Mutating a minibinder against a bacterial sensor kinase

The target was a PAS/PAC sensor hybrid histidine kinase from Burkholderiaceae, possibly just one domain of it.

Target sequence: MTTVLFVDDHQDAADSLSAIATALGHHSAVAYDGASAVRLAAETAFDLIFLDVSLPDEDGRDTCERIRVGASQNATVIALTGYAEIRGTQEMQKFDDCFIKPLDIDELESLLNGRG

Starting 94-residue binder: EVVVLEVDEIRRNGKLTREQIRDLSGGRPVRIRIRGRDYDIQVERIHNRGNRRIFVARIPDDDDPRDRIVVIIVDRDDDDEDVYIFILNRYRRR

Predicted starting complex, target first:
Amino acid sequence: MTTVLFVDDHQDAADSLSAIATALGHHSAVAYDGASAVRLAAETAFDLIFLDVSLPDEDGRDTCERIRVGASQNATVIALTGYAEIRGTQEMQKFDDCFIKPLDIDELESLLNGRG
Amino acid sequence: EVVVLEVDEIRRNGKLTREQIRDLSGGRPVRIRIRGRDYDIQVERIHNRGNRRIFVARIPDDDDPRDRIVVIIVDRDDDDEDVYIFILNRYRRR
Repeated sequence: MTTVLFVDDHQDAADSLSAIATALGHHSAVAYDGASAVRLAAETAFDLIFLDVSLPDEDGRDTCERIRVGASQNATVIALTGYAEIRGTQEMQKFDDCFIKPLDIDELESLLNGRG
Repeated sequence: EVVVLEVDEIRRNGKLTREQIRDLSGGRPVRIRIRGRDYDIQVERIHNRGNRRIFVARIPDDDDPRDRIVVIIVDRDDDDEDVYIFILNRYRRR
């Protein structure tokens, strides 16, 4: 069982992934902006965080940095990016991995079970 | 705002007709009976991979429809279709 946070301003998408993780037997939470994500990650030590790079209030890379100095500092942080973005850039090195949206269910399940 | 999801109910041997599964896959409303009540389920997201199809929808006619999400997993094996229905409570500030 993994405690996972989904951070995405697209509420239906974030809720959907959280619902699937919960149905698969994991604890999950959702934040819809960077400030909420940082606050929640400071209150709860998450094992895994999916973090949209394009958040409405701040850059997801800055959100990642703020998370890494708190209670969730040991979390695996996975960036989610739009299709047009180029993965593998130096700007994505702050994250443990980077996936193009929409997140594949097989990848989600693998990360939840294996901490990929 | 912070949202937490929690499982309320699981139906491991849920029965959906082939027509209902086809309608879910096509994004059409499907009436599903849960605990003796009928719900019109409008799928918001569909996730497909291999033999597994996952539908996510909100329950519109509950006491507070924004507080409940249904996840339907159709797991197709060559001989059988296994249907799992998860009713999730959605809590704010947890």

The target's site centred on a helix running from Asp12 to Leu24. One flank held the Ser28–Ala31 strand, Tyr32, Ser36 and Leu40, and the other held Ile105, Asp106 and Glu109. All structures and outcomes here were computed by prediction, and none was measured. Each round mutated the current lead, initially the starting binder, and was judged against it.

1. Leu5→Arg/Ile69→Val changed a first-strand leucine lying on target Ser18, Ala19 and Thr22, and an isoleucine grazing target Asp15 and Ala19. Predicted binding was weaker, and the binder could not be placed reliably. A charge on this largely nonpolar patch may have been costly, though the mutations were not separated.

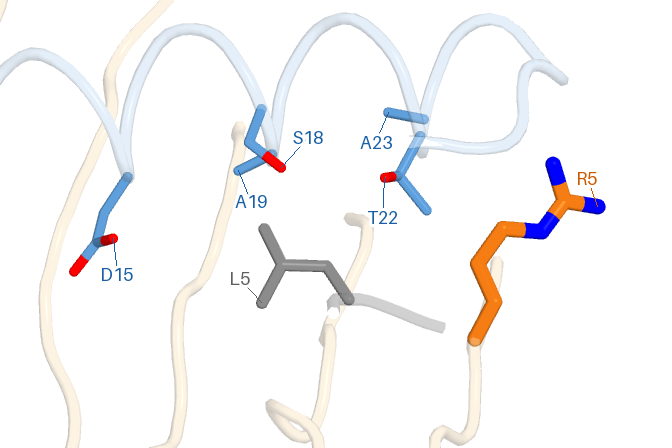
Leu5→Arg, overlaid on the earlier design's pose near target Ser18, Ala19 and Thr22, with the old side chain gray, the new one orange and target residues blue. Dashes in these pictures mark polar contacts in a single prediction; the description keeps to bonds found in a majority of the models.

2. Phe86→Met replaced a ring resting on target Ala23. This alone was predicted to weaken binding and left the pose uncertain. A flexible chain perhaps covered the small alanine less well than a rigid ring.

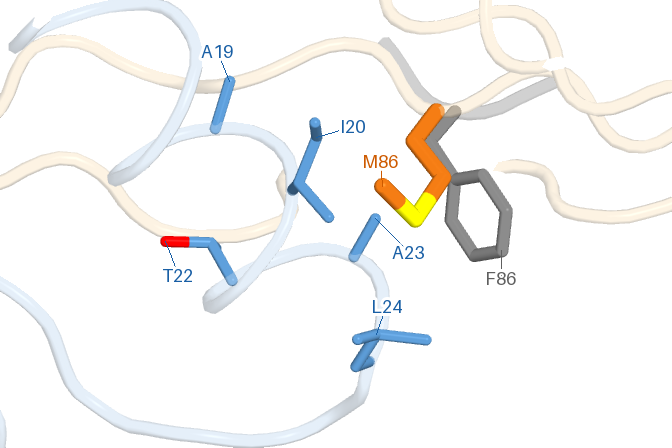
Phe86→Met, overlaid on the earlier design's pose near target Ala19, Ala23 and Leu24.

3. Glu1→Gln/Val3→Leu/Val7→Thr/Phe86→Gly altered residues touching target Ser36, Val30 and Tyr32, Thr22, and Ala23, respectively. The variant was a poorer predicted binder, with no dependable pose. Losing the ring at 86 was one plausible cause among several.

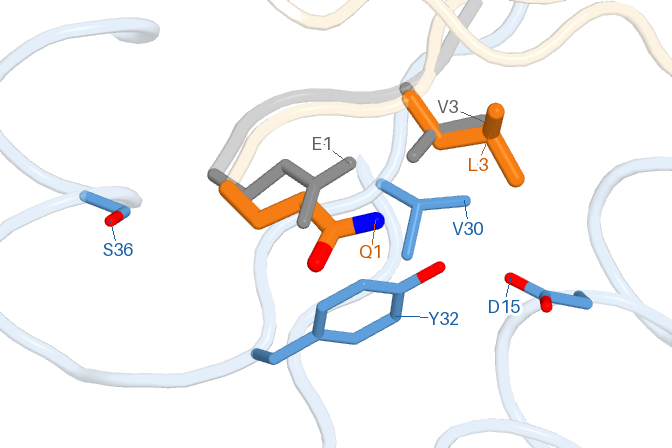
Val3→Leu and Glu1→Gln near target Val30, Tyr32 and Ser36.

4. Glu1→Ile/Arg45→Met changed a residue with a backbone hydrogen bond to target Ser36 and another packed against target Ala13. The pair was expected to reduce affinity. Without a trustworthy pose, the contacts offered no explanation.

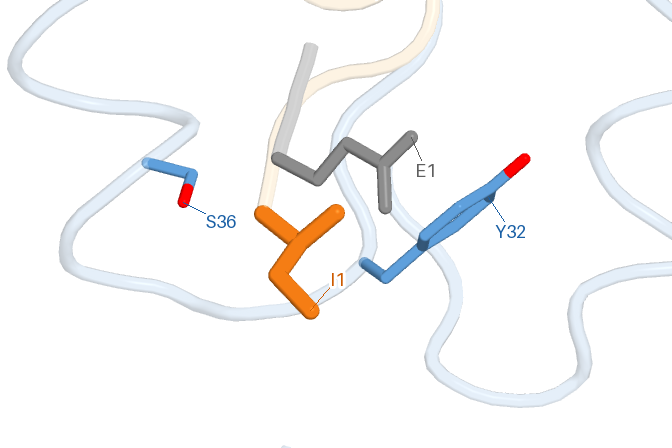
Glu1→Ile near target Tyr32 and Ser36.

5. Val3→Leu/His47→Asp/Ile69→Lys/Leu88→Lys revisited positions 3 and 69. It also replaced a histidine contacting target Ser16, Ile20 and Ile105, and a leucine covering target Ala19 and Thr22. Predicted binding was weaker, again with an unresolved pose. The new charges probably suited the helix's nonpolar face poorly.

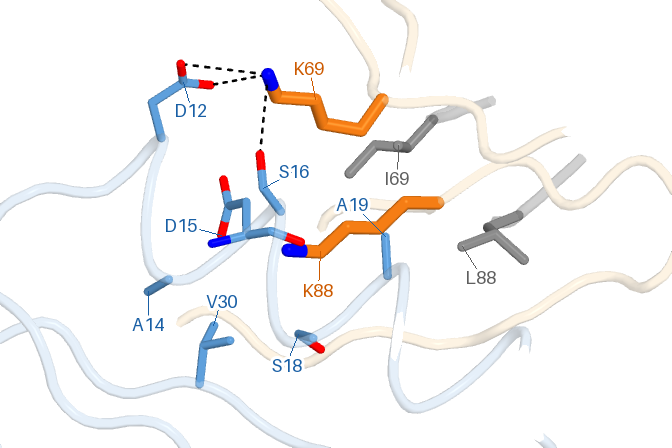
Leu88→Lys and Ile69→Lys near target Asp15, Ser16 and Ala19.

6. Leu5→Phe enlarged the side chain over target Ser18, Ala19 and Thr22. It was predicted to strengthen binding, and the variant became the current lead. The ring lay on target Asp15, Ser18 and Thr22, while binder Leu88 lost target Ala19. A broad, flat side chain likely covered these short residues better.

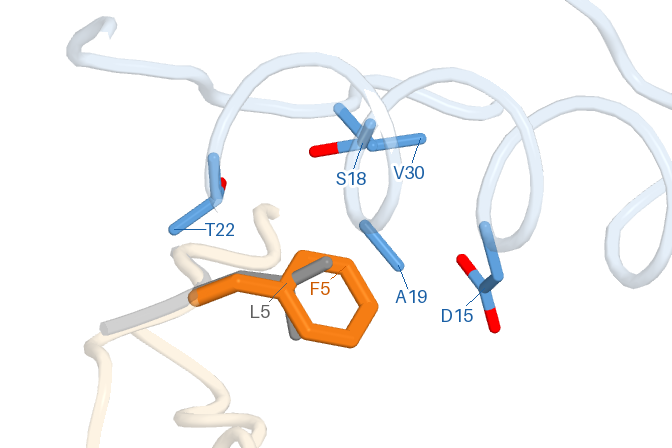
Leu5→Phe near target Asp15, Ser18, Ala19 and Thr22.

7. Glu44→Phe/Arg94→Gln replaced a third-strand carboxylate close to target Asp12 and a terminal residue skimming target Arg39. Predicted binding was much stronger, and both were carried forward. Phe44 packed on that aspartate, while Gln94 remained peripheral. Binder Val7 and Leu88 picked up target Thr22 and Ala19, respectively, although binder Arg58 and Ile69 lost contacts. Trading charge repulsion for packing at 44 seemed the likeliest reason, but it was not tested alone.

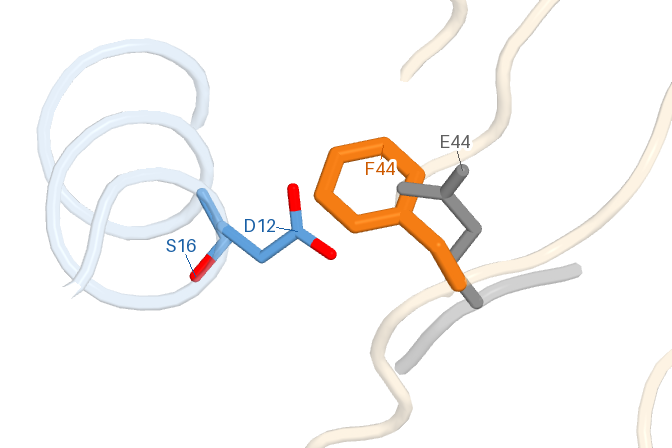
Glu44→Phe near target Asp12 and Ser16.

8. Val2→Ala/Arg49→Ala/Gly50→Arg/Arg93→Leu changed a valine on target Leu40, an arginine salt-bridged to target Asp104, and two loop residues without steady contacts. The set was expected to enhance affinity and became the current lead. Ala2, Ala49 and Leu93 only brushed the target, but Arg50 made a backbone hydrogen bond to target Asp106, and binder Glu1 paired its backbone with target Tyr32. These bonds may have outweighed the lost salt bridge and packing.

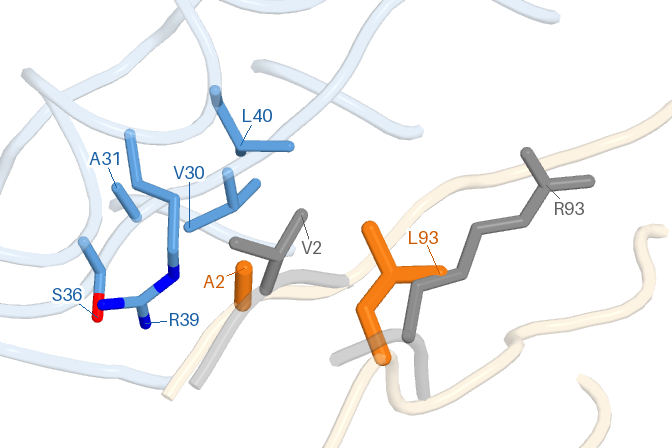
Val2→Ala and Arg93→Leu near target Val30, Ala31 and Leu40.

9. Arg52→Asn/Arg58→Gln/Phe86→Leu/Leu88→Gln replaced arginines bridging to target Asp106 and Glu109 and to target Asp12, respectively, plus two residues covering target Ala19, Thr22 and Ala23. The result was a far poorer predicted binder that could not be docked with confidence. Giving up charge pairing and nonpolar cover together probably cost too much.

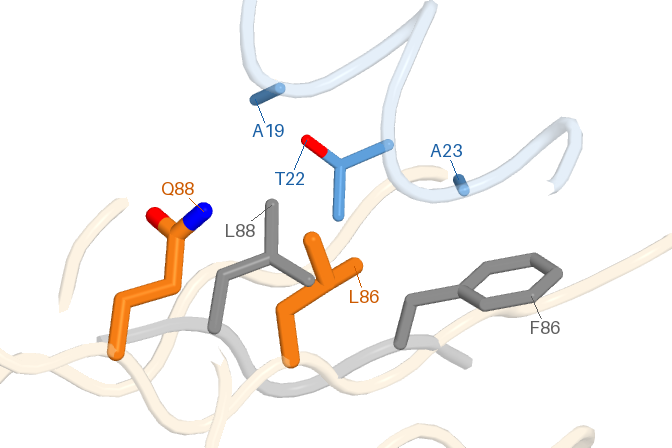
Phe86→Leu and Leu88→Gln near target Ala19, Thr22 and Ala23.

10. Val3→Leu, now alone, changed the residue that paired its backbone with target Val30 and packed on target Tyr32. Predicted binding was weaker. Leu3 kept both contacts, but binder Glu1 and Arg90 lost hydrogen bonds to that tyrosine. Valine, compact and suited to strands, may have held its neighbours in better alignment.

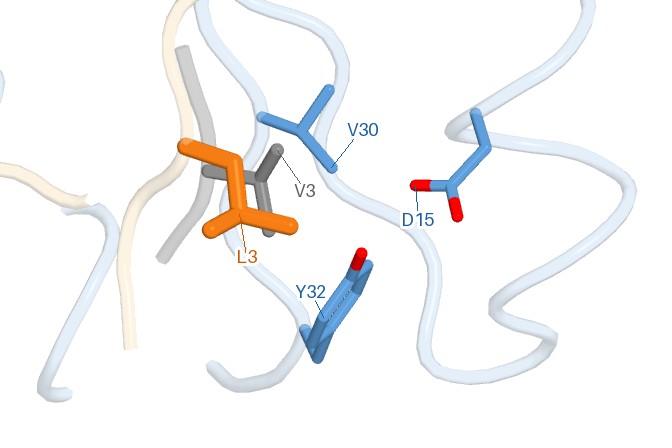
Val3→Leu near target Asp15, Val30 and Tyr32.

11. Phe5→Met/Arg50→Glu exchanged the ring on target Asp15, Ser18, Ala19 and Thr22 and reversed the charge beside target Asp106. Predicted affinity was essentially unchanged, so the current lead stayed. Met5 kept the packing and added a backbone bond to target Ser28, while binder Arg58 bridged to target Asp15. Glu50 retained its backbone bond, suggesting that charge mattered little there, unless the mutations offset each other.

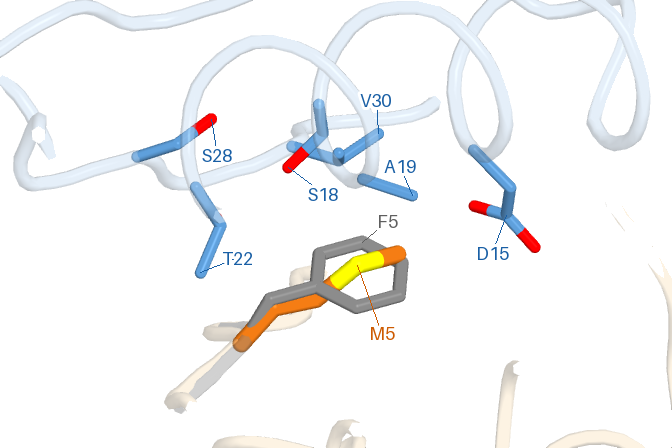
Phe5→Met near target Ser18, Ala19, Thr22 and Ser28.

12. Glu1→Gly stripped the side chain from a residue that packed on target Tyr32 and bonded through its backbone to that tyrosine and target Ser36. Predicted binding held level, and the mutation was not kept. Gly1 lost the packing but preserved both bonds and added one to target Asp33, so this position apparently worked mainly through its backbone.

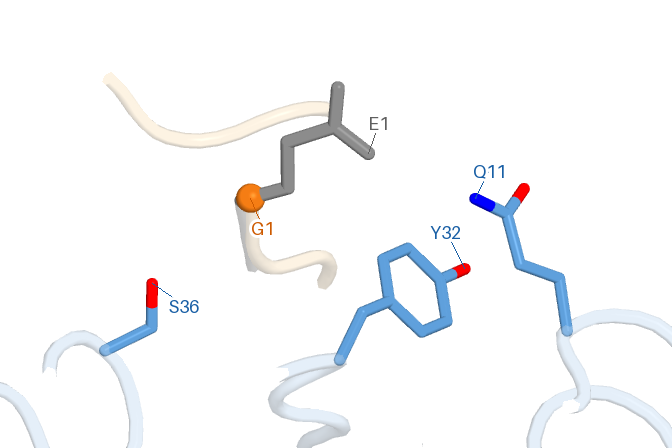
Glu1→Gly near target Tyr32 and Ser36.

13. Phe44→Asp/Arg52→Pro/Val56→Leu/Leu93→Ile altered residues touching target Asp12, Asp106 and Glu109, Ser16 and Ile20, and, faintly, Leu40. They were expected to reduce affinity sharply. Leu56 and Ile93 packed on the target, but Asp44 and Pro52 made no steady contact, and binder His47 and Arg50 lost their hydrogen bonds. An acid returning near target Asp12 and a strand proline replacing salt bridges were the main suspects.

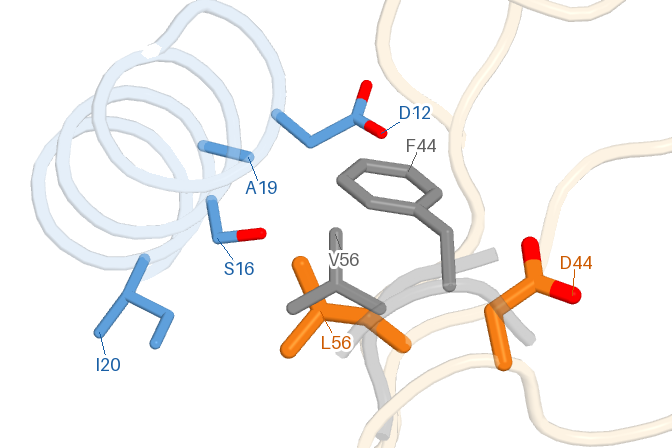
Val56→Leu and Phe44→Asp near target Asp12, Ser16 and Ile20.

14. Val3→Leu/Glu6→Leu changed the valine beside target Val30 and Tyr32, and a glutamate just reaching target Thr22. The pair was predicted to weaken binding. Leu3 added packing on target Val30, but Leu6 found no steady partner and binder Phe5 lost target Ala19. As in round 10, binder Arg90 lost its bond to target Tyr32, suggesting that leucine at 3 disturbed it.

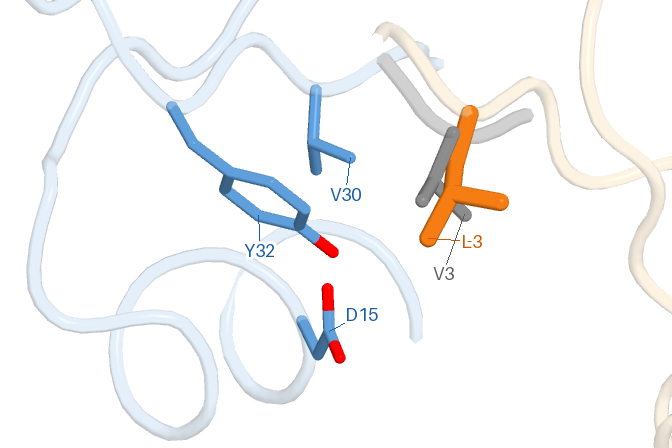
Val3→Leu beside target Asp15, Val30 and Tyr32.

15. Phe5→Lys/Val7→Pro/Arg45→Leu/Val56→Ile changed four residues on the target helix: the first two covered its Asp15–Thr22 stretch, and the others its Ala13–Ile20 stretch. Predicted binding was far weaker. Lys5 traded its packing for a salt bridge to target Asp15 and a backbone bond to target Ser28. Pro7 still touched target Thr22, but Leu45 and Ile56 made less contact, and binder Arg52 and Arg90 each lost a polar link. The new bonds probably could not replace the lost cover, and proline may have strained the strand.

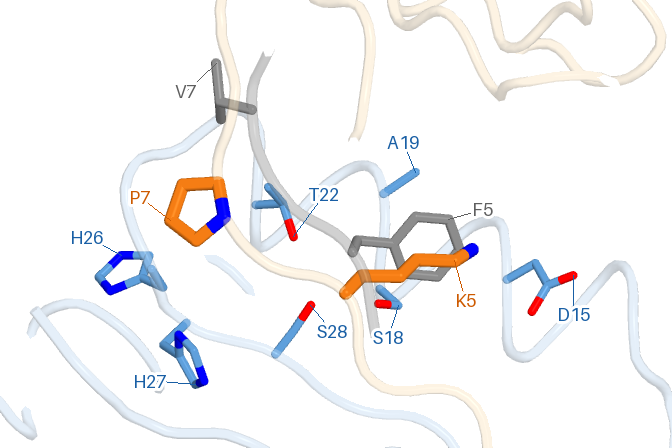
Phe5→Lys and Val7→Pro near target Asp15, Ala19, Thr22 and Ser28.

16. Glu1→Asp/Val71→Ala/Phe86→Arg/Leu93→Val altered residues at target Tyr32 and Ser36, Ala19 and Ala23, Ala23 again, and the edge of Leu40. This was a much poorer predicted binder. Asp1 kept its backbone bonds, Val93 stayed marginal, and Arg86 packed on target Ala23 and bonded to its backbone. However, Ala71 scarcely reached the helix, and binder Arg52 lost its bridge to target Asp106. Thinner hydrophobic cover over the alanines was a likely cause.

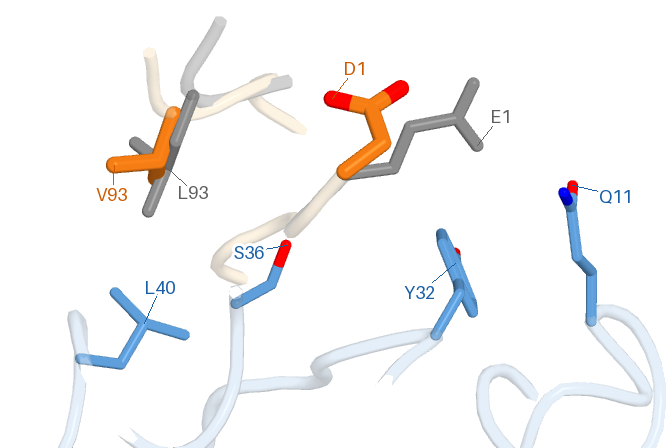
Glu1→Asp and Leu93→Val near target Tyr32, Ser36 and Leu40.

The best design came from round 8 and carried Val2→Ala/Leu5→Phe/Glu44→Phe/Arg49→Ala/Gly50→Arg/Arg93→Leu/Arg94→Gln. Its interface was modelled confidently, and its predicted binding was far stronger than the starting binder's.

Final sequence: EAVVFEVDEIRRNGKLTREQIRDLSGGRPVRIRIRGRDYDIQVFRIHNARNRRIFVARIPDDDDPRDRIVVIIVDRDDDDEDVYIFILNRYRLQ

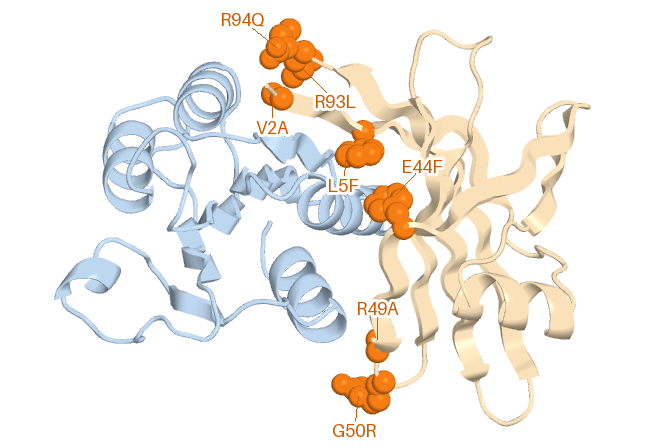
The final complex, with the target pale blue, the binder pale orange and side chains differing from the start as orange spheres.

Above all, the predictions favored hydrophobic cover over the target helix. Binder position 5 suited phenylalanine, and perhaps methionine, while 86 preferred phenylalanine to methionine. Binder Val7, Ile54, Val56, Val71 and Leu88 completed the layer over target Ala19, Ile20, Thr22 and Ala23. Binder His47 bonded to target Ser16, Arg45 lay against the same helix, and 44 appeared to want a ring beside target Asp12.

Around that layer, the favored design placed binder Arg52 against target Asp106 and Glu109, Arg58 against target Asp12, and Arg90 against target Asp15 and Tyr32. Binder residues 1, 3 and 50 supplied backbone hydrogen bonds, with valine preferred at 3 and apparently more freedom at 1 and 50.

The predictions argued against leucine at binder position 3. Less certainly, since these came in combinations, they disfavored charges over the nonpolar patch, an acid at 44, prolines in strands, a smaller side chain at 71 and loss of the salt-bridging arginines at 52 and 58.